Substitutions in an antibody Fv against a Periweissella KH domain-containing protein

Target: MNEEALKNLVCTIIKPLITKPNVMTVTLTESAANISCIVSVDSSDLGKLIGYGGTTIHAIRELIFSAHLSAGKKVYIEIEALKK

Starting Fv: VH: EVQLVESGAEVKKPGASVKVSCKASGYELTYSFMHWVRQAPGQRLEWMGWINLEYGYTKYSQKFQDRVTITRDTSASTAYMELSSLRSEDTAIYYCARGTVRIRLDPSGWLSQTLAYWGQGTLVTVSS VL: QSALTQPASVSGSPGQSITISCTGTSSDVGGIDFVSWFQQHPGKAPKLMLYDASKRPSGVSSRFSGSKSGNTASLTISGLQAEDEADYYCSSDGKNLKSVFGGGTKLTVL

The predicted pose of the binder on its target:
């Protein structure tokens, strides 16, 4: 699965979980050692993506890892609130 | 911009309790974690615990778990830290701190948050 | 033992560069890529100078730079100025959003 397809999958998973999907963005970058996924959402949706004790963000990470079969790379997930 | 404003300085006797408030202002801060960190005179910063402002879930340092209670009032964007059974060694500045709007999960499954925003500190003095 | 070790003090002259180290001594630190540096002047709250080992928040001078290698993070201050005299703390996250702080380093500008 290429990076654009993985980014589209992440968007598809997250949009139903939030109340303001129209302002959500995903930046997915890949280097030799890492996959980094940054999800920007409205601040009112931040807690929903983290979940109770991190349960939701952990599930999102597992889906990204399962969908992207790049062996040996570390997967980092960041959820941030939009400024302003 | 994010601001954290703490309640005023307190003077307490040994055995009493203190409750410090931390009001957050800035855009929609109630959906994150609020930390409490203290600093005794001339000592290092010491993490006490956090509260998830949205769900009320807390985590306490083992050192303080028997004496600290962290609560919140989401309608007021305010967190509270109450420390009971005060001793003279609890004399310190008590800070609230909030991470950036970014929360991260590393490959090992550790949640992390950079503590970017700090309250001005509340001096609590415990003396007879 | 403490999870993060810093030198107790460092000193430098105006215009020089100095480096402050922060070494992890447990698995809780050495496996984390999210090291932060804080500056604290007397009577003031800590101020975030660097996060993710090397990134600067908006408004922080480019004289402050950072790196991480293995279990050691480094804060470098170039073009040292009198106002850089402060205490400097590193931090890293432990499990479950715990913050683990170094013991602090007093920087003296001579």
């Amino acid at each position: 699965m290429n990076e654009e397809a993985l980014k589209n999958l992440v968007c598809t998973i997250i949009k139903p979980l939030i109340t303001k999907p129209n302002v959500m963005t995903v930046t997915l970058t890949e280097s030799a050692a890492n996959i980094s996924c940054i999800v920007s959402v409205d601040s009112s949706d931040l807690g929903k993506l983290i979940g109770y004790g991190g349960t939701t963000i952990h599930a999102i990470r597992e889906l990204i890892f399962s969908a992207h079969l790049s062996a040996g790379k570390k997967v980092y997930i960041e959820i941030e609130a939009l400024k302003k | 911009e994010v601001q954290l404003v703490e309640s005023g300085a307190e003077v307490k006797k040994p055995g009493a309790s203190v409750k410090v408030s931390c009001k957050a202002s800035g855009y929609e801060l109630t959906y994150s974690f609020m930390h409490w960190v203290r600093q005794a005179p001339g000592q290092r910063l010491e993490w006490m615990g956090w509260i998830n402002l949205e769900y009320g879930y807390t985590k306490y340092s083992q050192k303080f778990q028997d004496r600290v209670t962290i609560t919140r009032d989401t309608s007021a964007s305010t967190a509270y830290m109450e420390l009971s059974s005060l001793r003279s060694e609890d004399t310190a500045i008590y800070y609230c701190a909030r991470g950036t709007v970014r929360i991260r999960l590393d490959p090992s499954g550790w949640l992390s948050q950079t503590l970017a925003y700090w309250g001005q500190g509340t001096l609590v003095t415990v003396s007879s | 033992q403490s999870a993060l070790t810093q030198p107790a003090s460092v000193s430098g002259s105006p215009g020089q560069s100095i480096t402050i180290s922060c070494t992890g001594t447990s698995s809780d630190v050495g496996g984390i890529d999210f090291v932060s540096w804080f500056q604290q002047h007397p009577g003031k709250a800590p101020k975030l100078m660097l996060y993710d080992a090397s990134k600067r928040p908006s408004g922080v001078s480019s004289r402050f730079s950072g790196s991480k290698s293995g279990n050691t993070a480094s804060l470098t201050i170039s073009g040292l100025q009198a106002e850089d005299e402060a205490d400097y703390y590193c931090s890293s996250d432990g499990k479950n959003l715990k913050s683990v702080f170094g013991g602090g380093t007093k920087l003296t500008v001579l």

The site combined a helical face of the target (L46 to I50, I57 to F65), the loop from G51 to G54, and a strand from K74 to E80. In the starting design, CDR-H3 ran along that strand, with backbone hydrogen bonds from heavy I103 to target I79 and from heavy L105 to target I77. CDR-H1 and CDR-H2 lay near target S43 to Y52.

All structures and effects here were computed, and none was measured in an experiment. Numbering is sequential along each chain, and residues not marked heavy or light belong to the target. Each candidate was built on and compared with the baseline, the best design up to that point.

1. Heavy Y31N/L105P was a far poorer predicted binder and was dropped. No reliable binding arrangement emerged. Heavy Y31 had rested against S43 and S44, while heavy L105 had touched I57, H58 and R61 and paired with the backbone of I77. Proline lacks an amide hydrogen and suits strand pairing poorly, making it the likelier cause, though it was not tested alone.

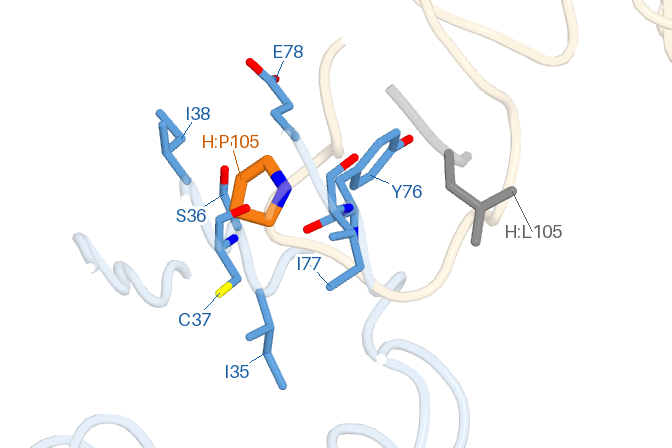
Heavy L105P, overlaid on the earlier pose near target Y76, I77 and E78, with the old side chain gray, the new one orange and target residues blue. Each close-up shows one of several predicted models, with close polar atoms joined by dashes; the text goes by what most predictions agree on, which may be fewer bonds.

2. Heavy R102K/P107E was expected to be a stronger binder and became the baseline. Heavy R102 had formed salt bridges with E78 and E80; lysine kept the one to E78 and still touched E80. Heavy E107 retained the backbone hydrogen bond to R61 but gave up proline's contacts with K74 and Y76. The pose shifted, bringing heavy F33 against I50, so the gain may have reflected the overall fit.

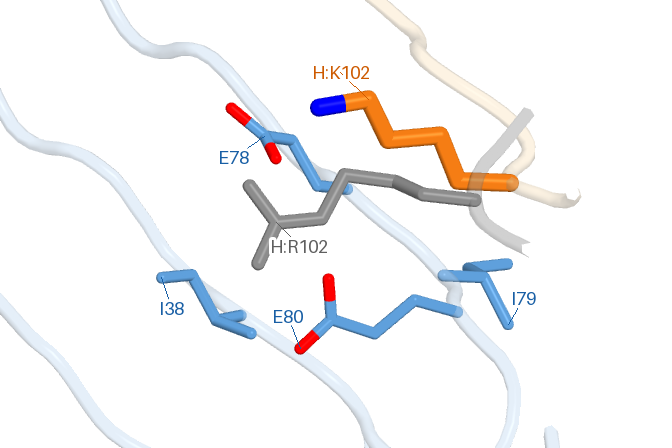
Heavy R102K beside target E78, I79 and E80.

3. For heavy L105V with light D33E, the predicted effect was negative, and the baseline stayed. The pose moved, and heavy V105 paired with the backbone of V75 instead of I77, leaving I57 and reaching I64 and L69. Light E33 gained a salt bridge to K74 and a hydrogen bond to Y76. These apparently did not make up for the altered strand pairing.

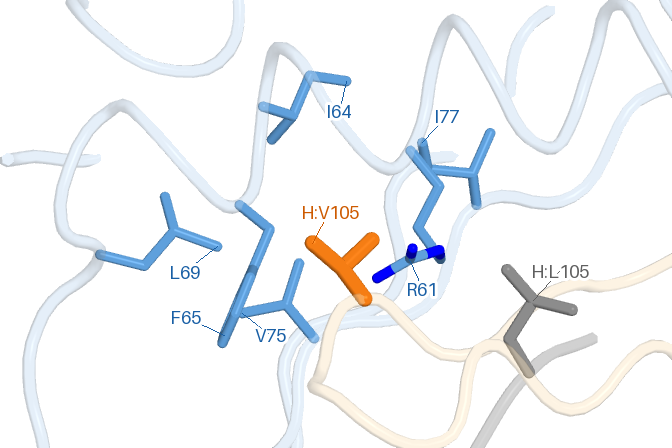
Heavy L105V near target F65, V75 and I77, with the old binder overlaid on the new pose.

4. Heavy I103F/D106W was predicted to be deleterious and was not kept. Heavy I103 had fitted among L46, I50, I57 and I79; phenylalanine kept the backbone bond but lost side-chain contact with I57 and I79. Heavy W106 spread along Y76 to E78, without aspartate's backbone bond to R61. A flat ring may suit this aliphatic pocket less well than a branched chain.

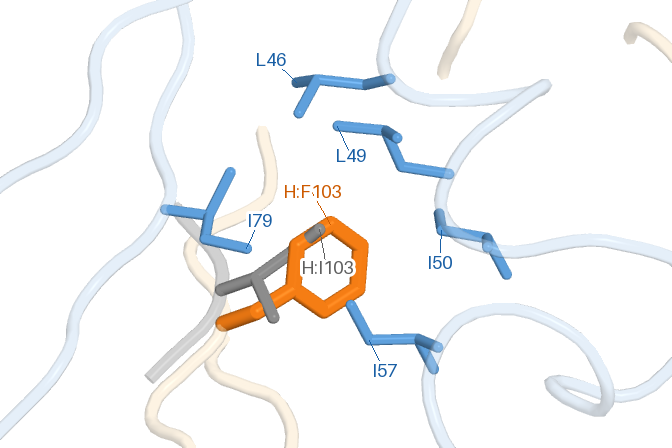
Heavy I103F among target L46, I50, I57 and I79.

5. Heavy N52P/G109D was predicted to be neutral, leaving the baseline unchanged. Heavy D109 formed a salt bridge with R61, which glycine had only grazed, while heavy P52 lost a faint contact with G47. An exposed salt bridge may gain little over hydration, or the two substitutions may have offset each other.

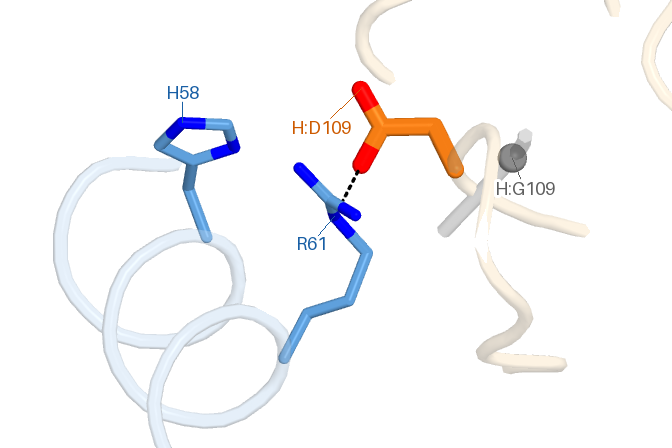
Heavy G109D next to target H58 and R61.

6. Heavy I103K/R104K was expected to be a much weaker binder and was discarded. The complex could not be modelled with confidence. Heavy R104 had made a salt bridge with E78, which lysine could in principle preserve. Placing a charge in the hydrophobic pocket of heavy I103 was the more plausible problem.

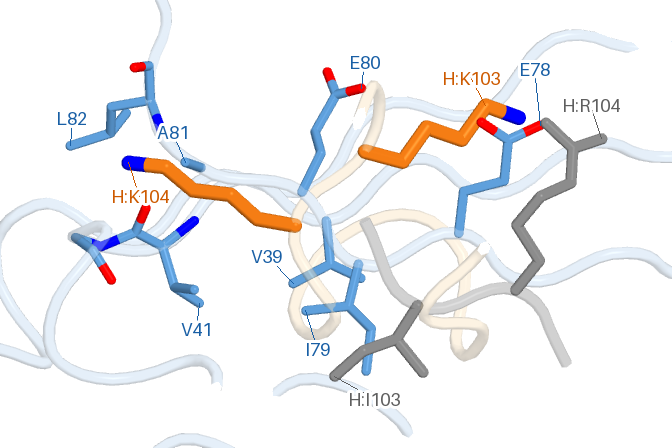
Heavy I103K/R104K, overlaid on the earlier pose near target E78, I79 and E80.

7. The predicted effect of heavy Y31D with light F34Y was positive, and both were carried forward. Heavy D31 touched S43, whereas tyrosine had also reached S44. Light position 34 made no consistent contact before or after. A small polar residue seems reasonable beside serines, but the contacts did not explain the improvement.

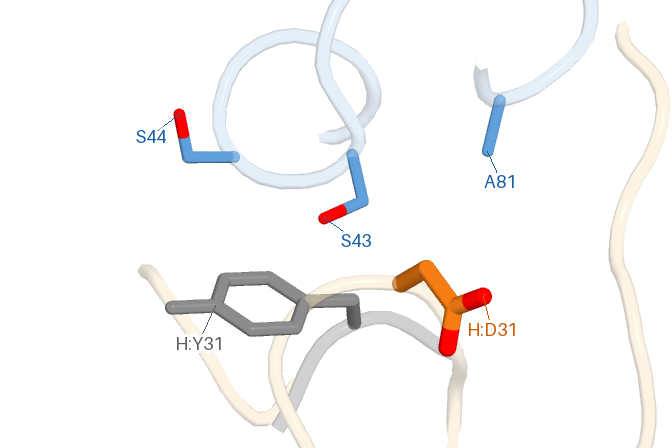
Heavy Y31D near target S43 and S44.

8. Heavy D31H/K102N was a far poorer predicted binder, so the baseline held. Heavy H31 lay against G47 rather than S43. Heavy K102 had only brushed E78 to E80 in this baseline, and asparagine lost even that. Removing a positive charge near two glutamates could matter without a close salt bridge, although the histidine may have contributed.

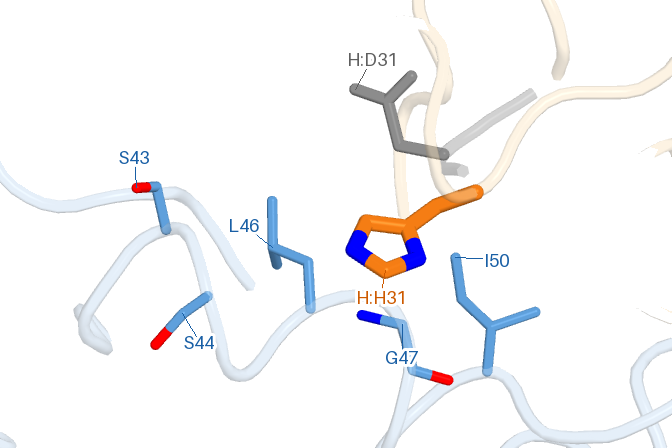
Heavy D31H near target S43, S44 and G47, with the old binder overlaid on the new pose.

9. Heavy F33G/R104H was predicted to be strongly deleterious and was set aside. Glycine removed the contact between heavy F33 and I50, and heavy Y55 slid from G47 and K48 to G51 and Y52. Heavy H104 still touched E78, but histidine is mostly uncharged at neutral pH. Lost hydrophobic cover and weaker charge attraction could each have played a part.

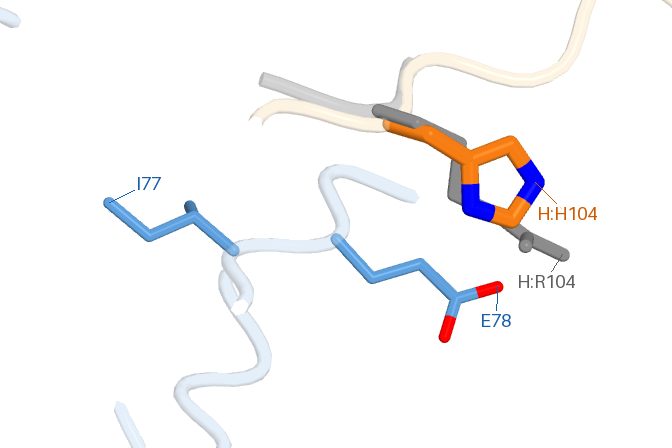
Heavy R104H beside target I77 and E78.

10. With heavy T30A/Y55F the predicted effect was negative, and neither was retained. Heavy F55 stayed against G47 and K48 but lacked the hydroxyl that had bonded to the backbone of S44. Heavy position 30 was off the interface either way, so the missing hydrogen bond was the most visible explanation.

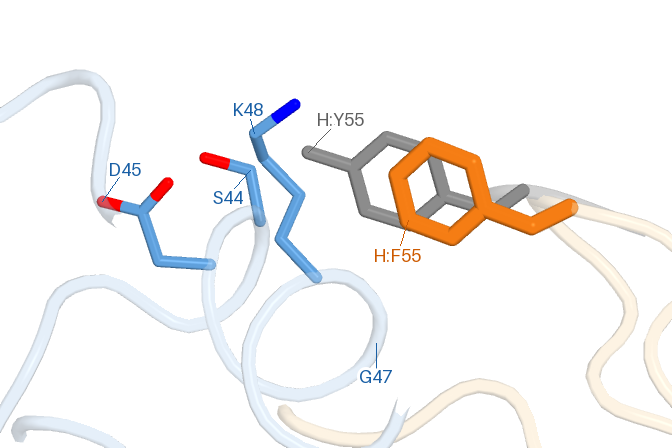
Heavy Y55F near target S44, G47 and K48.

11. Heavy T30I/L105M was expected to be a weaker binder and was dropped. Heavy M105 kept leucine's contacts and its pairing with I77, and also reached I60 and I79. Heavy I30 did not engage the target. The contacts gave no clear reason for the decline; methionine's flexibility or an indirect effect on CDR-H1 were possibilities.

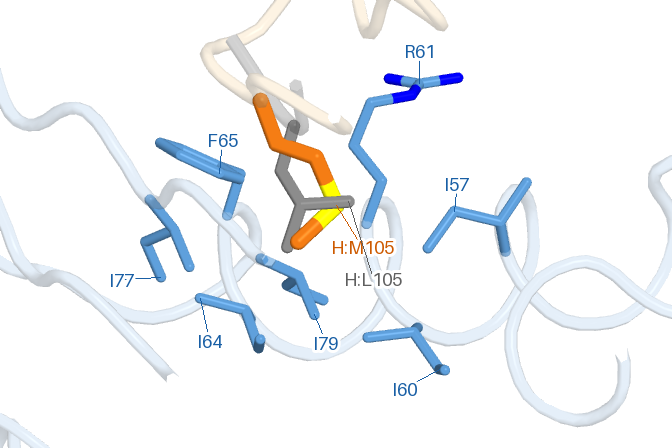
Heavy L105M among target I57, I60, R61, F65, I77 and I79.

12. Heavy T30N/I103V was a poorer predicted binder, and the baseline remained. Heavy V103 preserved the backbone bond and still met I50 and I57, but its shorter side chain no longer reached L46 or I79, suggesting an underfilled pocket. Heavy N30 made no lasting contact, though an indirect cost could not be excluded.

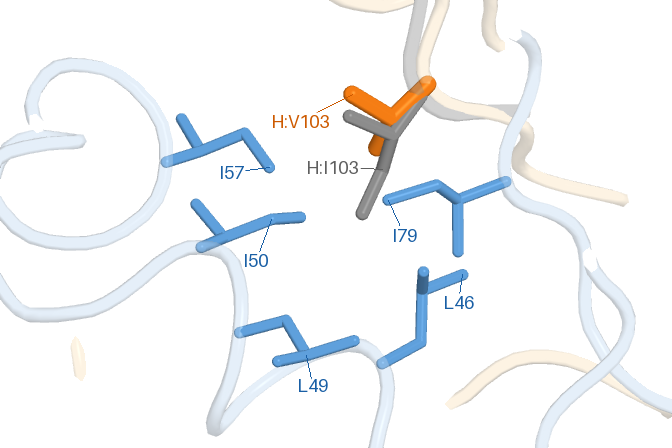
Heavy I103V among target L46, I50, I57 and I79.

13. Heavy E28I/F33P was predicted to be deleterious and went no further. Heavy position 28 was away from the target before and after. Proline, like glycine in candidate 9, gave up the contact of heavy F33 with I50. That ring may have helped both to cover I50 and to support the neighbouring loops.

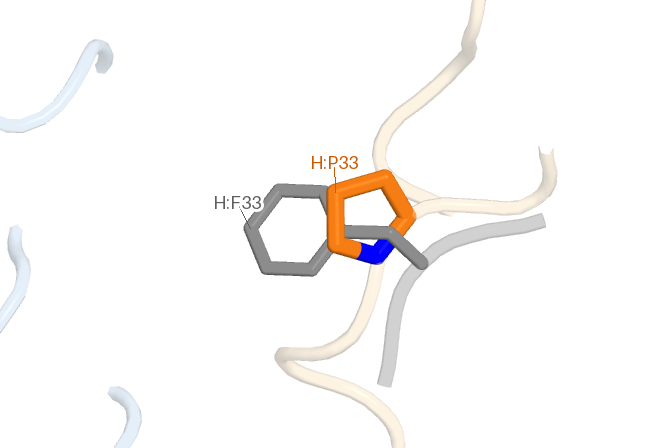
Heavy F33P, with the old binder overlaid on the new pose and no target residue near enough to draw.

14. For heavy E28L/D106S, the predicted effect was negative, so it was not adopted. Heavy S106 kept the contact with Y76 and added a backbone hydrogen bond to R61, while heavy L28 stayed clear of the target. These contacts did not account for the loss, although both candidates with a hydrophobic heavy residue 28 had fared worse.

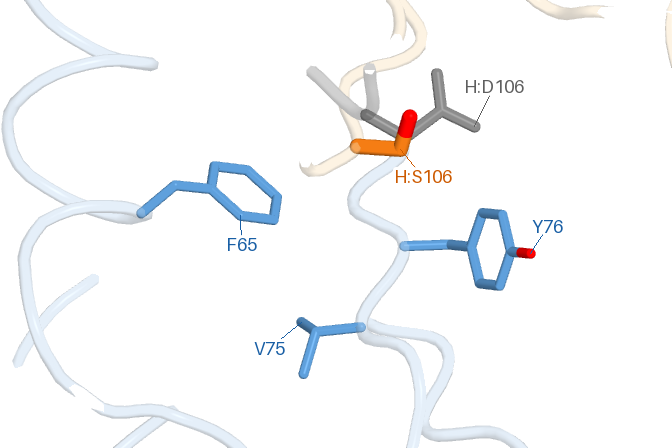
Heavy D106S near target F65, V75 and Y76.

15. Heavy D31Y/I103F was expected to be a weaker binder and was not kept. The restored heavy Y31 touched G47 instead of S43. Heavy F103 kept its backbone bond and its contact with I57, but lost side-chain contact with L46, I50 and I79. As in candidate 4, the ring appeared to fit the pocket less completely than isoleucine.

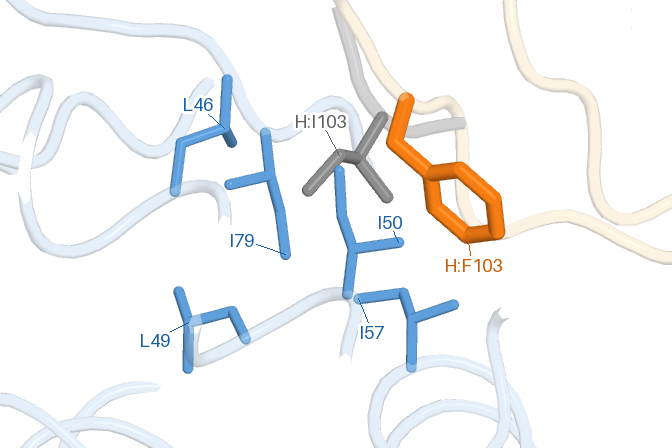
Heavy I103F within reach of target L46, I50, I57 and I79.

16. Heavy T100E with light L97W was predicted to be beneficial and became the baseline. Light L97 had only skimmed I50 and G54, whereas tryptophan lay against I50, G53 and G54. Glycines leave backbone exposed for a broad ring to cover, which plausibly helped. Heavy Y55 moved to G51 and Y52, and heavy Y57 hydrogen-bonded to the G51 backbone. Heavy E100 made no consistent contact, and its share was unresolved.

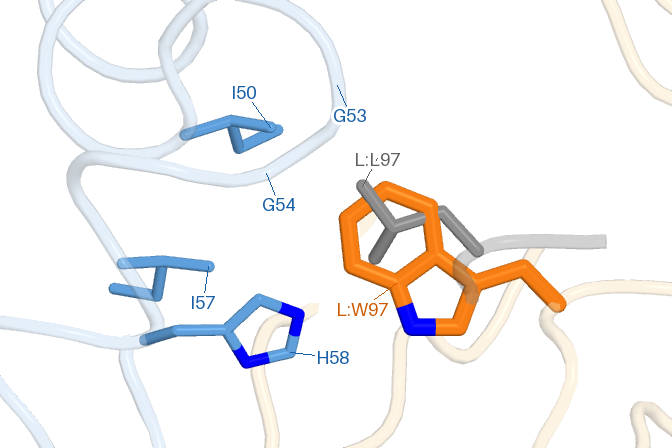
Light L97W against target I50, G53 and G54.

17. Heavy D106G with light G94L was a poorer predicted binder, and the baseline stood. Heavy G106 lost the contact with Y76 and made a backbone bond to R61, while heavy L105 lost its own bond to that residue. Light L94 did not reach the target, but heavy Y55 shifted back to G47. Replacing the light-chain glycine may have disturbed CDR-L3 near light W97.

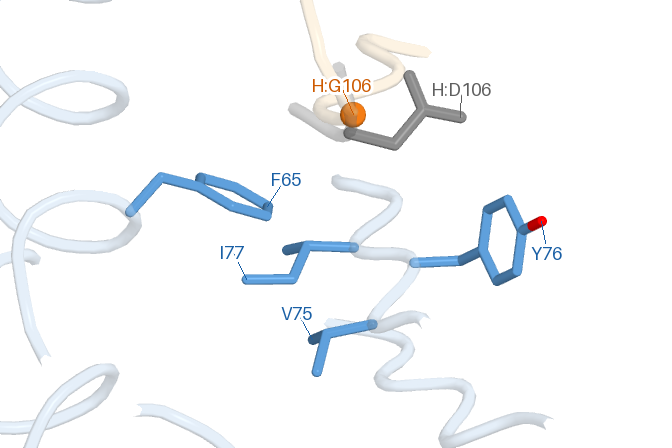
Heavy D106G near target F65, Y76 and I77.

18. Heavy D106G/G109V was expected to be a stronger binder and was carried forward. Heavy G106 behaved as in candidate 17. Heavy V109 settled against I57, H58 and R61, where glycine had made only glancing contact, and light W97 now reached H58. Nonpolar cover on this helix probably helped. The contrast with candidate 17 pointed to a benefit from heavy V109, a cost from light L94, or both.

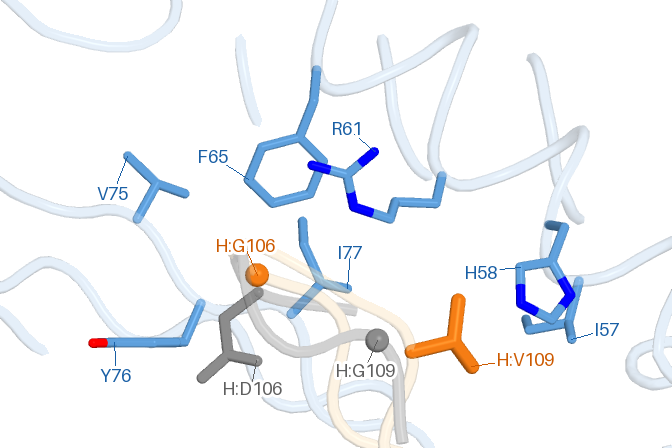
Heavy D106G/G109V near target I57, H58, R61 and Y76.

Candidate 18 was the best design overall, a far better predicted binder than the start, with a confidently modelled interface. It carried heavy Y31D/T100E/R102K/D106G/P107E/G109V and light F34Y/L97W.

Final Fv: VH: EVQLVESGAEVKKPGASVKVSCKASGYELTDSFMHWVRQAPGQRLEWMGWINLEYGYTKYSQKFQDRVTITRDTSASTAYMELSSLRSEDTAIYYCARGEVKIRLGESVWLSQTLAYWGQGTLVTVSS VL: QSALTQPASVSGSPGQSITISCTGTSSDVGGIDYVSWFQQHPGKAPKLMLYDASKRPSGVSSRFSGSKSGNTASLTISGLQAEDEADYYCSSDGKNWKSVFGGGTKLTVL

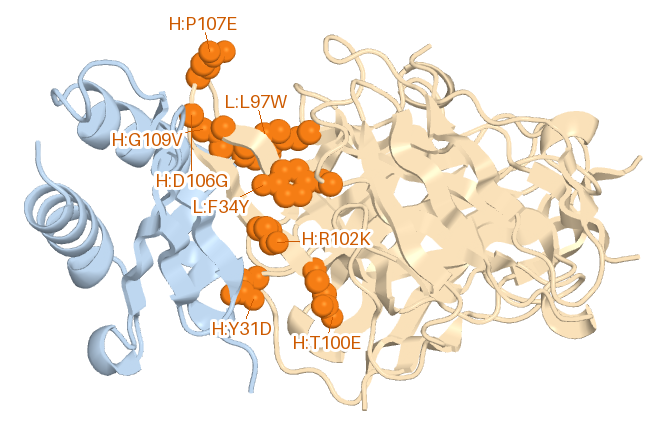
The whole final complex, with the target pale blue, the binder pale orange and side chains that differ from the start as orange spheres.

For this target, the predictions favored a CDR-H3 paired with the backbone of I77 and I79, with isoleucine at heavy 103 and leucine at heavy 105 filling the hydrophobic surface formed by I50, I57, F65, I77 and I79. Positive side chains at heavy 102 and 104 complemented E80 and E78, and in the final model heavy E107 paired with K74 while the backbones of heavy 106 and 107 bonded to R61. Around this core, the favored design had valine at heavy 109 against the I57 to R61 helix, tryptophan at light 97 over I50 and G54, tyrosines at heavy 55 and 57 by Y52, phenylalanine at heavy 33 and aspartate at heavy 31.

The predictions disfavored candidates that changed the size or shape of heavy 103 or 105, especially with lysine at the former or proline at the latter. Candidates that removed the positive charge at heavy 102 or 104, the ring at heavy 33 or the hydroxyl at heavy 55 also fared worse. Because substitutions came in pairs, each of these single-position preferences remains an inference.